# Binding a peptidyl-prolyl isomerase with a minibinder

The target was a peptidyl-prolyl cis-trans isomerase, an enzyme that speeds rotation about the peptide bond preceding proline. The binding site centred on an exposed strand edge and the helix and loop beside it.

Target sequence: MPIKKGDKVKVEYTGKLENGEVFDTSEGKEPLEFEVGSGKIIKGFDDALIGMEKNQEKDISLKPEEAYGEPKEELVKKLPKDKLPQDQDPKPGMMLFMKTPDGKQFPAKIKGVDDKEVTIDLNHPLAGKTLNFNIKVVDVSS

Starting 78-residue minibinder: LRVRVEVENDRLIIYVVDRGGRMREARLTNPLRLEGGRLTKTVRVEDEDRRFTVRIFARLVDDLDIILVVVRDDDDDQ

Modelled complex:
Amino acid sequence: MPIKKGDKVKVEYTGKLENGEVFDTSEGKEPLEFEVGSGKIIKGFDDALIGMEKNQEKDISLKPEEAYGEPKEELVKKLPKDKLPQDQDPKPGMMLFMKTPDGKQFPAKIKGVDDKEVTIDLNHPLAGKTLNFNIKVVDVSS
Amino acid sequence: LRVRVEVENDRLIIYVVDRGGRMREARLTNPLRLEGGRLTKTVRVEDEDRRFTVRIFARLVDDLDIILVVVRDDDDDQ
């Protein structure tokens, strides 16, 4: 039966950026398992599953509004360099991870470094990107 | 080379994704603990094909743990 909202599915997928770089894949992992329409995955992926059947494979292309949205300027922040660990010079492209005592966790990417400050980007790494997926439905249950 | 970092049960899980999309997982077996307000840790991740060195530098500032993660593909450093 075709997938509908509320169905529990297992899917295999590979996601690529427009330049062909793979940003995520289920290869080598358990298939992704979730309830369709529960809001647990990005809208464009969730919507694409409606009407698919077990063993069906599909290629989709999701614009940012169907995925992680556009990057937000307010999520680009500056941090004094002297607040970073002193054993390593920060460089653009490095991952920074901030953890509060109550367990909140904030991954960020170093976007730039000058004499006194580091510019960090708290946006989702895929914000602003068109995401190309190959999706294969491997199980459907209601 | 891209890196994802997750925390599960106070342990770091580091995923390293190469340009071909192959993902490798490194899992620290001990909880993160900052002694004297800092931590430096090096973890080597190996599988059949590749070796990665993951360096973790952490510092406590104003009750915030600031953790810098650097990943090097040991085979790229030619």

The binder's sixth strand paired with that edge through backbone hydrogen bonds to target Met95, Phe97 and Lys99, while its fifth strand lay against the target's Pro85 loop. All structures and effects on binding described here were computed, and none was measured. Each candidate was made from, and compared with, the working design, meaning the best one up to that point.

## The paired strand and its surroundings

The V5G/L68F variant showed greatly reduced predicted binding. Binder Val5, on the first strand, had only grazed target Phe97, whereas Leu68, on the sixth, had rested against target Pro85, Gln88 and Met94. No reliable complex was obtained. Glycine may have loosened the sheet, or phenylalanine may have crowded the interface, but the effects could not be separated.

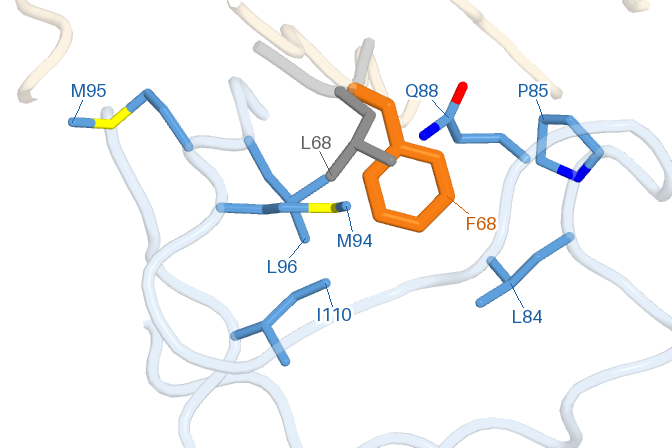
Binder mutation L68F, with the old side chain gray, the new one orange, and target residues including Pro85, Gln88 and Met94 blue. In every panel, a dashed line is a polar contact in that particular model; the description keeps to bonds found in a majority of the models.

For G20F, the result was a loss of predicted binding. Binder Gly20 sat in a loop, just brushing target Val22, and the candidate could not be placed with confidence. So faint an original contact did not explain the loss.

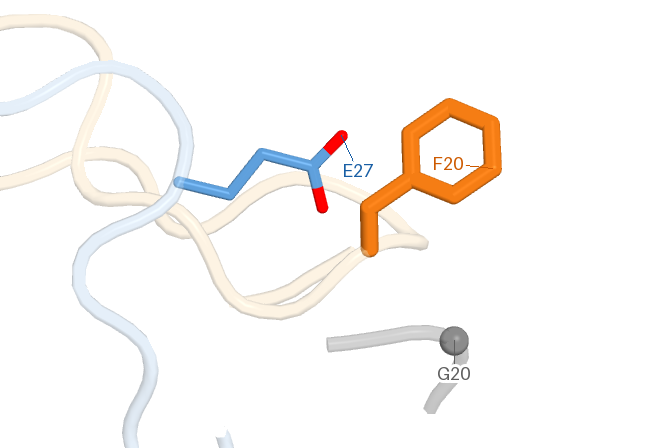
G20F laid onto the earlier pose, near target Glu27.

The F57H mutant looked like a step backward in the prediction. On the fifth strand, binder Phe57 had covered target Pro85, Asp87 and Gln88. With histidine the pose became uncertain, perhaps because a smaller, more polar ring made a poorer partner for proline.

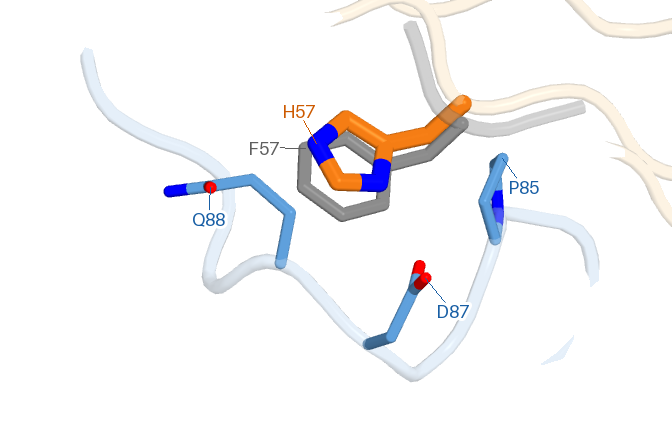
F57H beside target Pro85, Asp87 and Gln88.

The L64P variant showed much weaker modelled binding. Binder Leu64 had contacted target Met98 and Thr100 at the start of the paired strand, and no dependable pose remained. Proline shortens the hydrophobic reach and restricts the backbone, either of which could have disturbed the pairing.

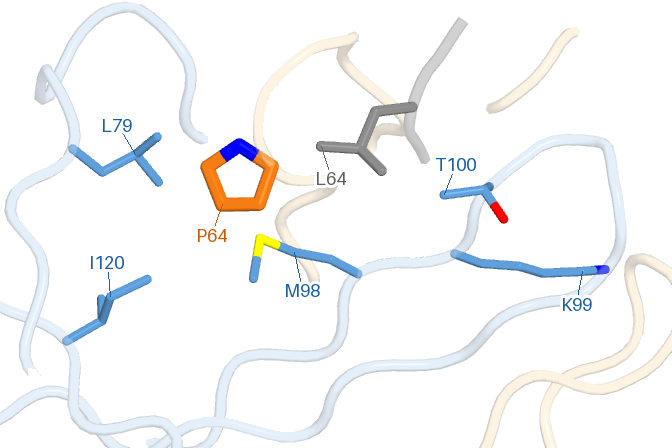
L64P laid onto the earlier pose, near target Met98, Lys99 and Thr100.

For I67R/L68V, the computed result was a large loss. Binder Ile67 had both lain against target Phe97 and hydrogen-bonded to its backbone, while binder Leu68 faced the target's Pro85 loop. The candidate had no convincing placement. Adding a charge and shortening its neighbour probably eroded hydrophobic packing, though neither mutation could be blamed alone.

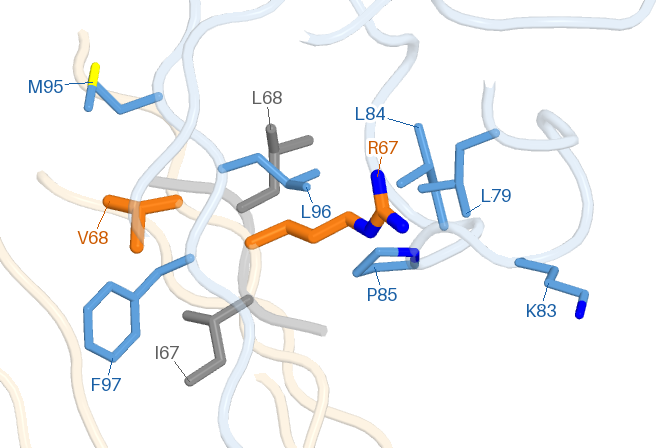
I67R/L68V laid onto the earlier pose, near target Pro85, Leu96 and Phe97.

The D65I mutant looked like an improvement in predicted binding and became the working design. Binder Asp65 had offered target Lys99 only a backbone hydrogen bond. Isoleucine kept that bond and also packed against the lysine. Its branched side chain favors strand geometry and probably suited lysine's hydrocarbon stem.

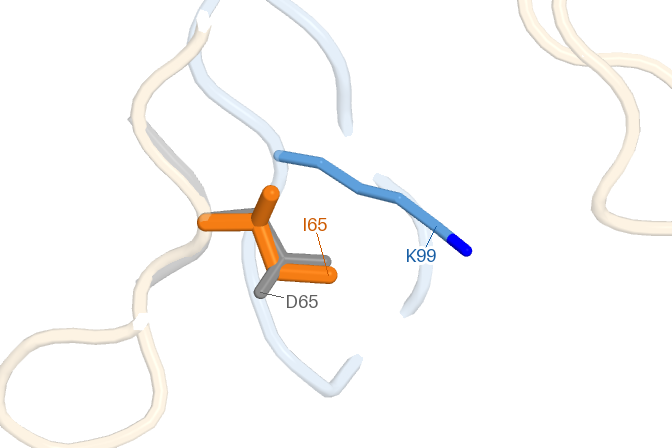
D65I beside target Lys99.

## The loop at positions 19 and 20, and the binder's sheet

The R19A variant showed essentially unchanged predicted binding and was set aside. Binder Arg19 had made a backbone hydrogen bond with target Val22, which alanine only skimmed. That bond apparently contributed little in this pose.

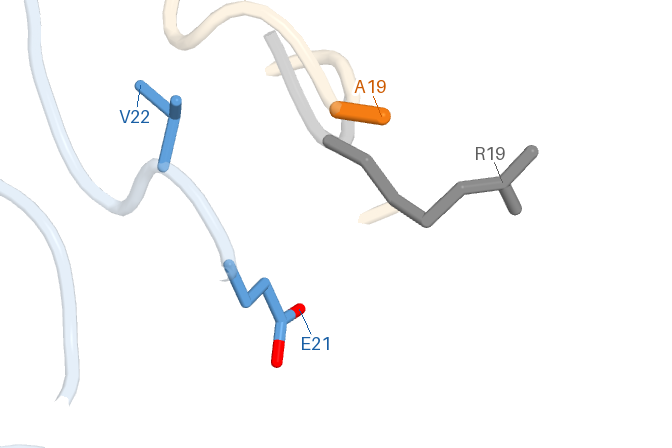
R19A near target Glu21 and Val22.

For L68E, the result was a steep fall in computed binding. Binder Leu68 had nestled among target Pro85, Gln88, Met94 and Leu96, and glutamate left no trustworthy pose. Burying a carboxylate in this largely nonpolar patch was probably too costly.

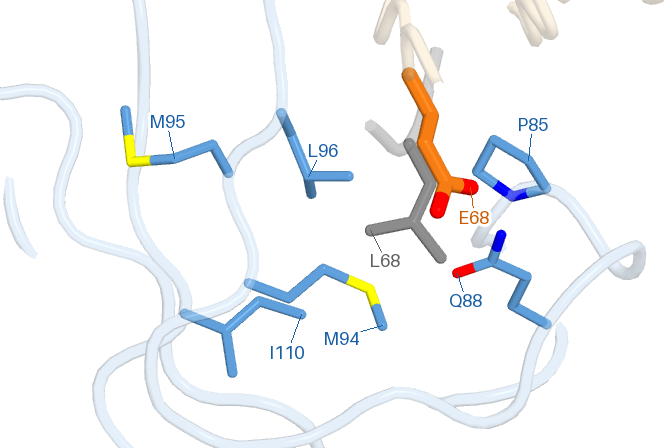
L68E among target Pro85, Gln88, Met94 and Leu96.

The R19A/G20F mutant looked like an advance in the prediction, and both mutations were carried forward. The binder shifted, and its loop left target Val22. Binder Ala19 now lay against target Phe23 and Asp24, its backbone hydrogen-bonding to target Asp24 and Tyr68. Binder Phe20 entered a hydrophobic pocket formed by target Tyr13, Leu32, Ile41, Ile42, Phe45 and Phe133. On the first strand, binder Arg4 gained contact with target Phe97 as binder Val7 lost it.

Neither mutation had helped alone, although G20F had been tried before D65I was adopted. The likely reading was cooperation: a small residue at 19 let the loop approach closely enough to bury the ring at 20.

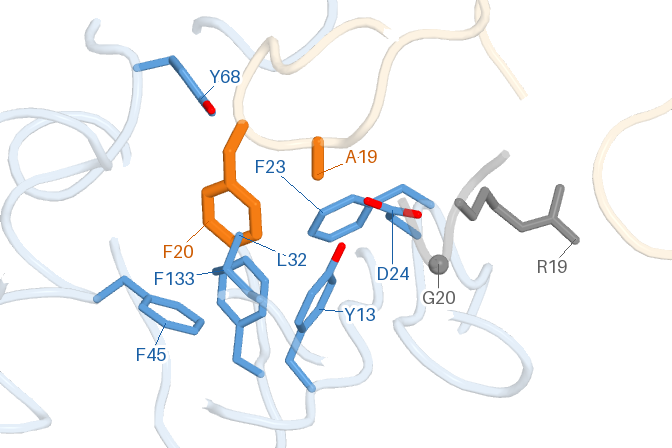
R19A/G20F with target Tyr13, Phe23, Asp24, Leu32, Phe45, Tyr68 and Phe133, the old binder overlaid on the new pose.

The R24H variant showed sharply reduced predicted binding. Neither residue at this third-strand position touched the target steadily, so local contacts gave no explanation. Elsewhere, binder Arg4, Phe20 and Glu48 lost contact with target Phe97, Ile42 and Lys29, respectively, suggesting an indirect effect through the binder's fold.

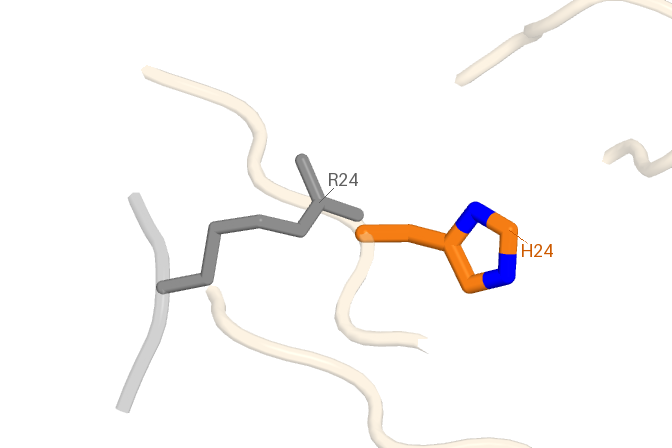
R24H, with no target residue close enough to draw.

For L68Y, the modelled result was a large loss. Binder Leu68 had fitted against target Pro85, Gln88 and Met94, whereas tyrosine yielded no credible complex. This single mutation suggested that the patch could not accommodate a bulky ring with a polar tip.

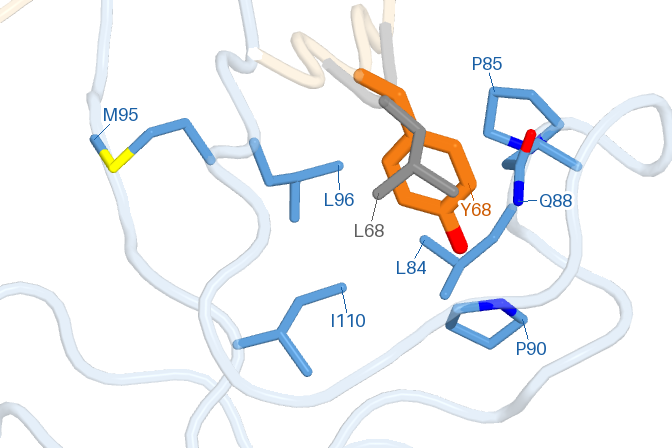
L68Y among target Leu84, Pro85, Gln88 and Leu96.

The A19P/D63N mutant looked like a setback for predicted binding. Binder loop position 63 touched target Pro101 before and after, but the pose shifted and binder Pro19 lost alanine's contacts with target Phe23, Asp24 and Tyr68. Proline, rigid and lacking a backbone NH, was the likelier cause, though it was not tested alone.

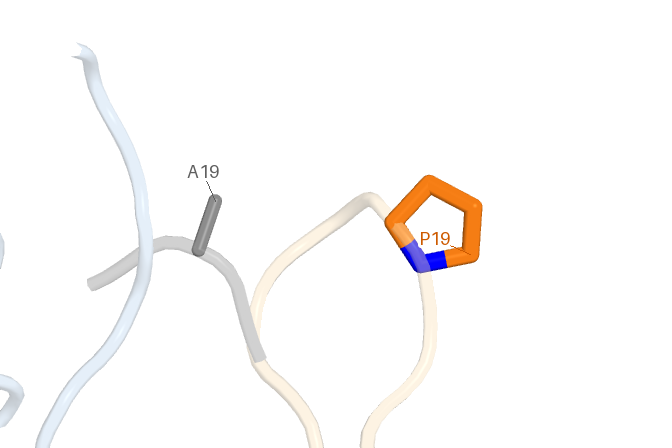
A19P, with no target residue within drawing distance.

The E6V variant showed improved predicted binding and became the working design. On the first strand, binder Glu6 had leaned on target Gln105, which valine scarcely reached. Elsewhere, binder Leu64 gained contact with target Met98, and binder Ile66 with target Leu79 and Leu84, while losses included the salt bridge from binder Arg38 to target Asp87. The local contact did not explain the gain, but valine's preference for strands may have steadied the sheet.

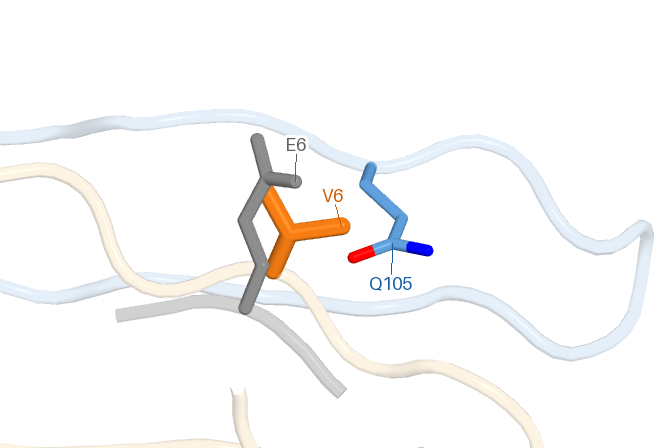
E6V near target Gln105.

For F20G, the result was a severe drop in computed binding. Without its ring, the binder loop gave up the hydrophobic pocket and merely brushed target Val22 and Thr25 as the pose shifted. Since binder Ala19 was still present, this supported a central role for the buried phenylalanine.

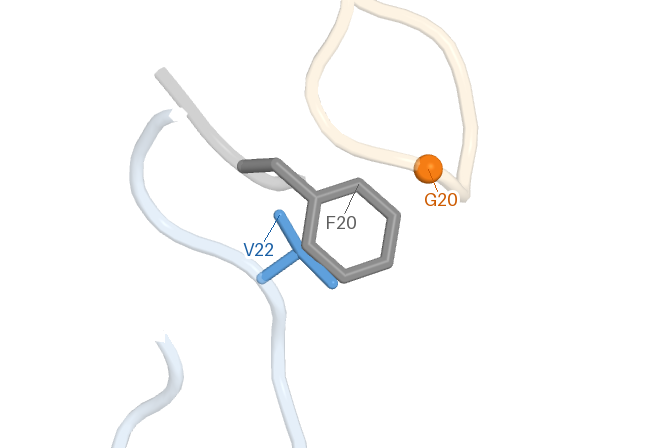
F20G near target Val22, the old binder overlaid on the new pose.

## The fifth strand, the loops and the strand edge

The R59Y mutant looked like a long step backward in the prediction. From the fifth strand, binder Arg59 had hydrogen-bonded to the backbone of target Asp82 and Leu84. Tyrosine still touched target Pro85 but bonded to Asp87 instead. Arginine's long, positively charged side chain probably suited the backbone carbonyls at the end of the target's short helix in a way a hydroxyl could not.

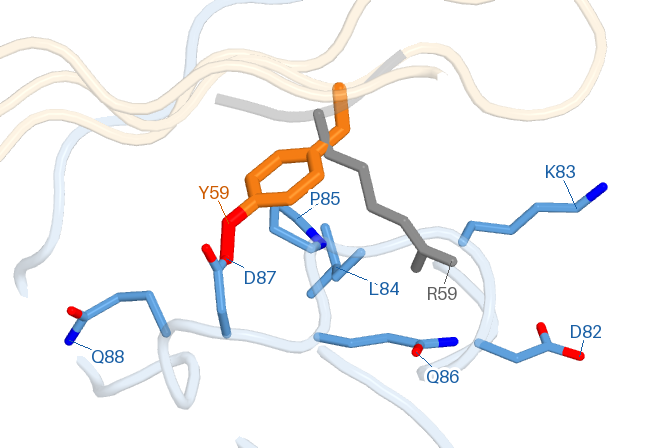
R59Y beside target Asp82, Leu84, Pro85 and Asp87.

The E48G variant showed stronger modelled binding and was carried forward. Binder Glu48, in a loop, had touched target Lys29 and hydrogen-bonded to the backbone of target Glu30, but also sat near that glutamate's negative charge. Glycine only grazed target Gly28 and Lys29, and binder Asp47 now settled against the lysine. Relief of repulsion plausibly outweighed the lost hydrogen bond.

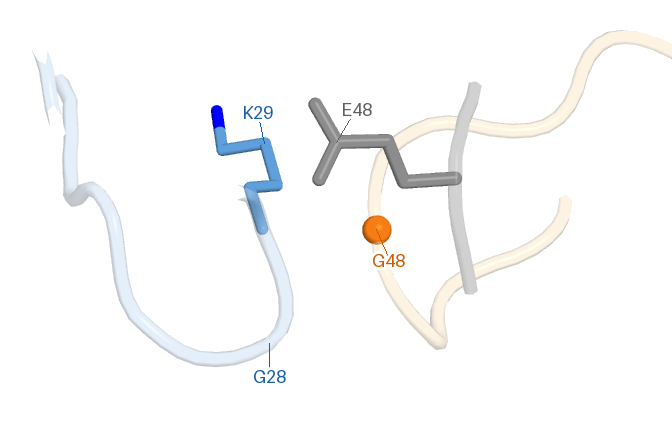
E48G near target Gly28 and Lys29, the old binder overlaid on the new pose.

For A58F, the predicted result was a loss relative to the working design. Alanine and phenylalanine alike hardly reached target Pro85 from the fifth strand, and binder Ile66 lost its contact with that proline. The extra bulk added no packing on the target and may have displaced its neighbours.

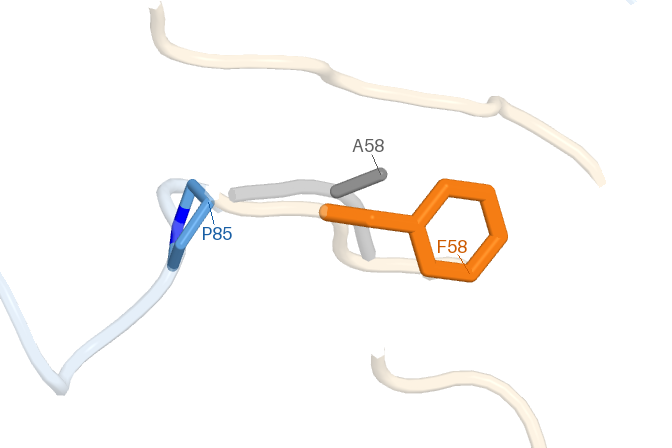
A58F near target Pro85.

The A19R mutant looked like a major setback for computed binding. Arginine kept none of binder Ala19's contacts with target Phe23, Asp24 and Tyr68, and binder Phe20 lost touch with target Ile42. Arginine and alanine had been about equivalent beside binder Gly20, so small size apparently mattered once the loop had to seat a ring in the pocket.

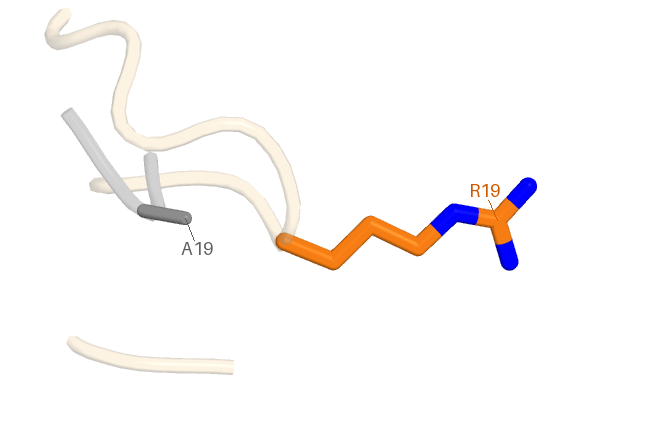
A19R, with no target residue near enough to show.

The V71Y variant showed about the same predicted binding and was not kept. Binder Val71, near the end of the paired strand, had touched target Met95, whereas tyrosine made no lasting contact. Binder Arg2 and Val3 also lost contact with target Pro125 and Met95, respectively, suggesting that these peripheral interactions were dispensable.

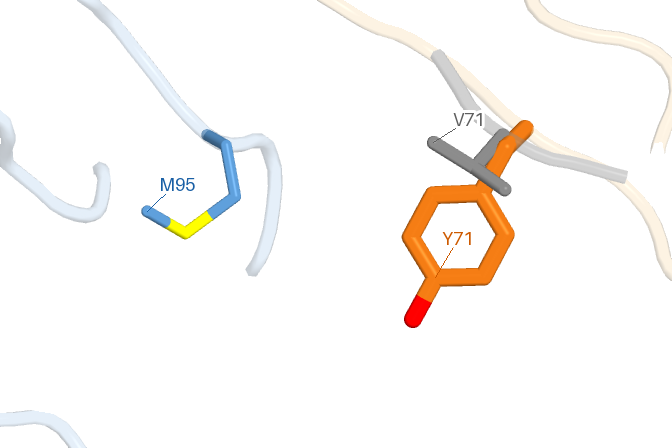
V71Y near target Met95.

## The whole interface

The best design overall carried E6V/R19A/G20F/E48G/D65I. It was predicted to bind far better than the starting design, and its interface was modelled with confidence.

Final sequence: LRVRVVVENDRLIIYVVDAFGRMREARLTNPLRLEGGRLTKTVRVEDGDRRFTVRIFARLVDDLIIILVVVRDDDDDQ

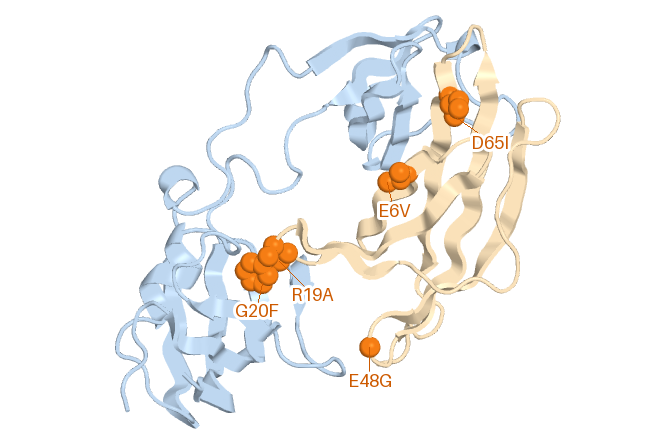
The final complex, with the target pale blue, the binder pale orange and the side chains that differ from the start as orange spheres.

The predictions favored a hydrophobic binder strand paired with target Met95, Phe97 and Lys99, with leucine at binder position 64, isoleucines at 65 to 67 and leucine at 68. Beside it, they favored phenylalanine at 57 over the target's Pro85 loop and arginine at 59 reaching the target backbone. A second anchor came from a small alanine at binder position 19 together with phenylalanine at 20 in the hydrophobic pocket. Valine at 6, arginine at 24 and glycine at 48 were also preferred, despite making little or no direct contact.

On the binder, the predictions argued against proline at 64, glutamate or tyrosine at 68, histidine at 24 or 57, a bulky ring at 58 or 59, and negative charge at 48 near target Glu30. Once the pocket was occupied, they strongly disfavored removing the ring at 20 or putting a long arginine beside it at 19.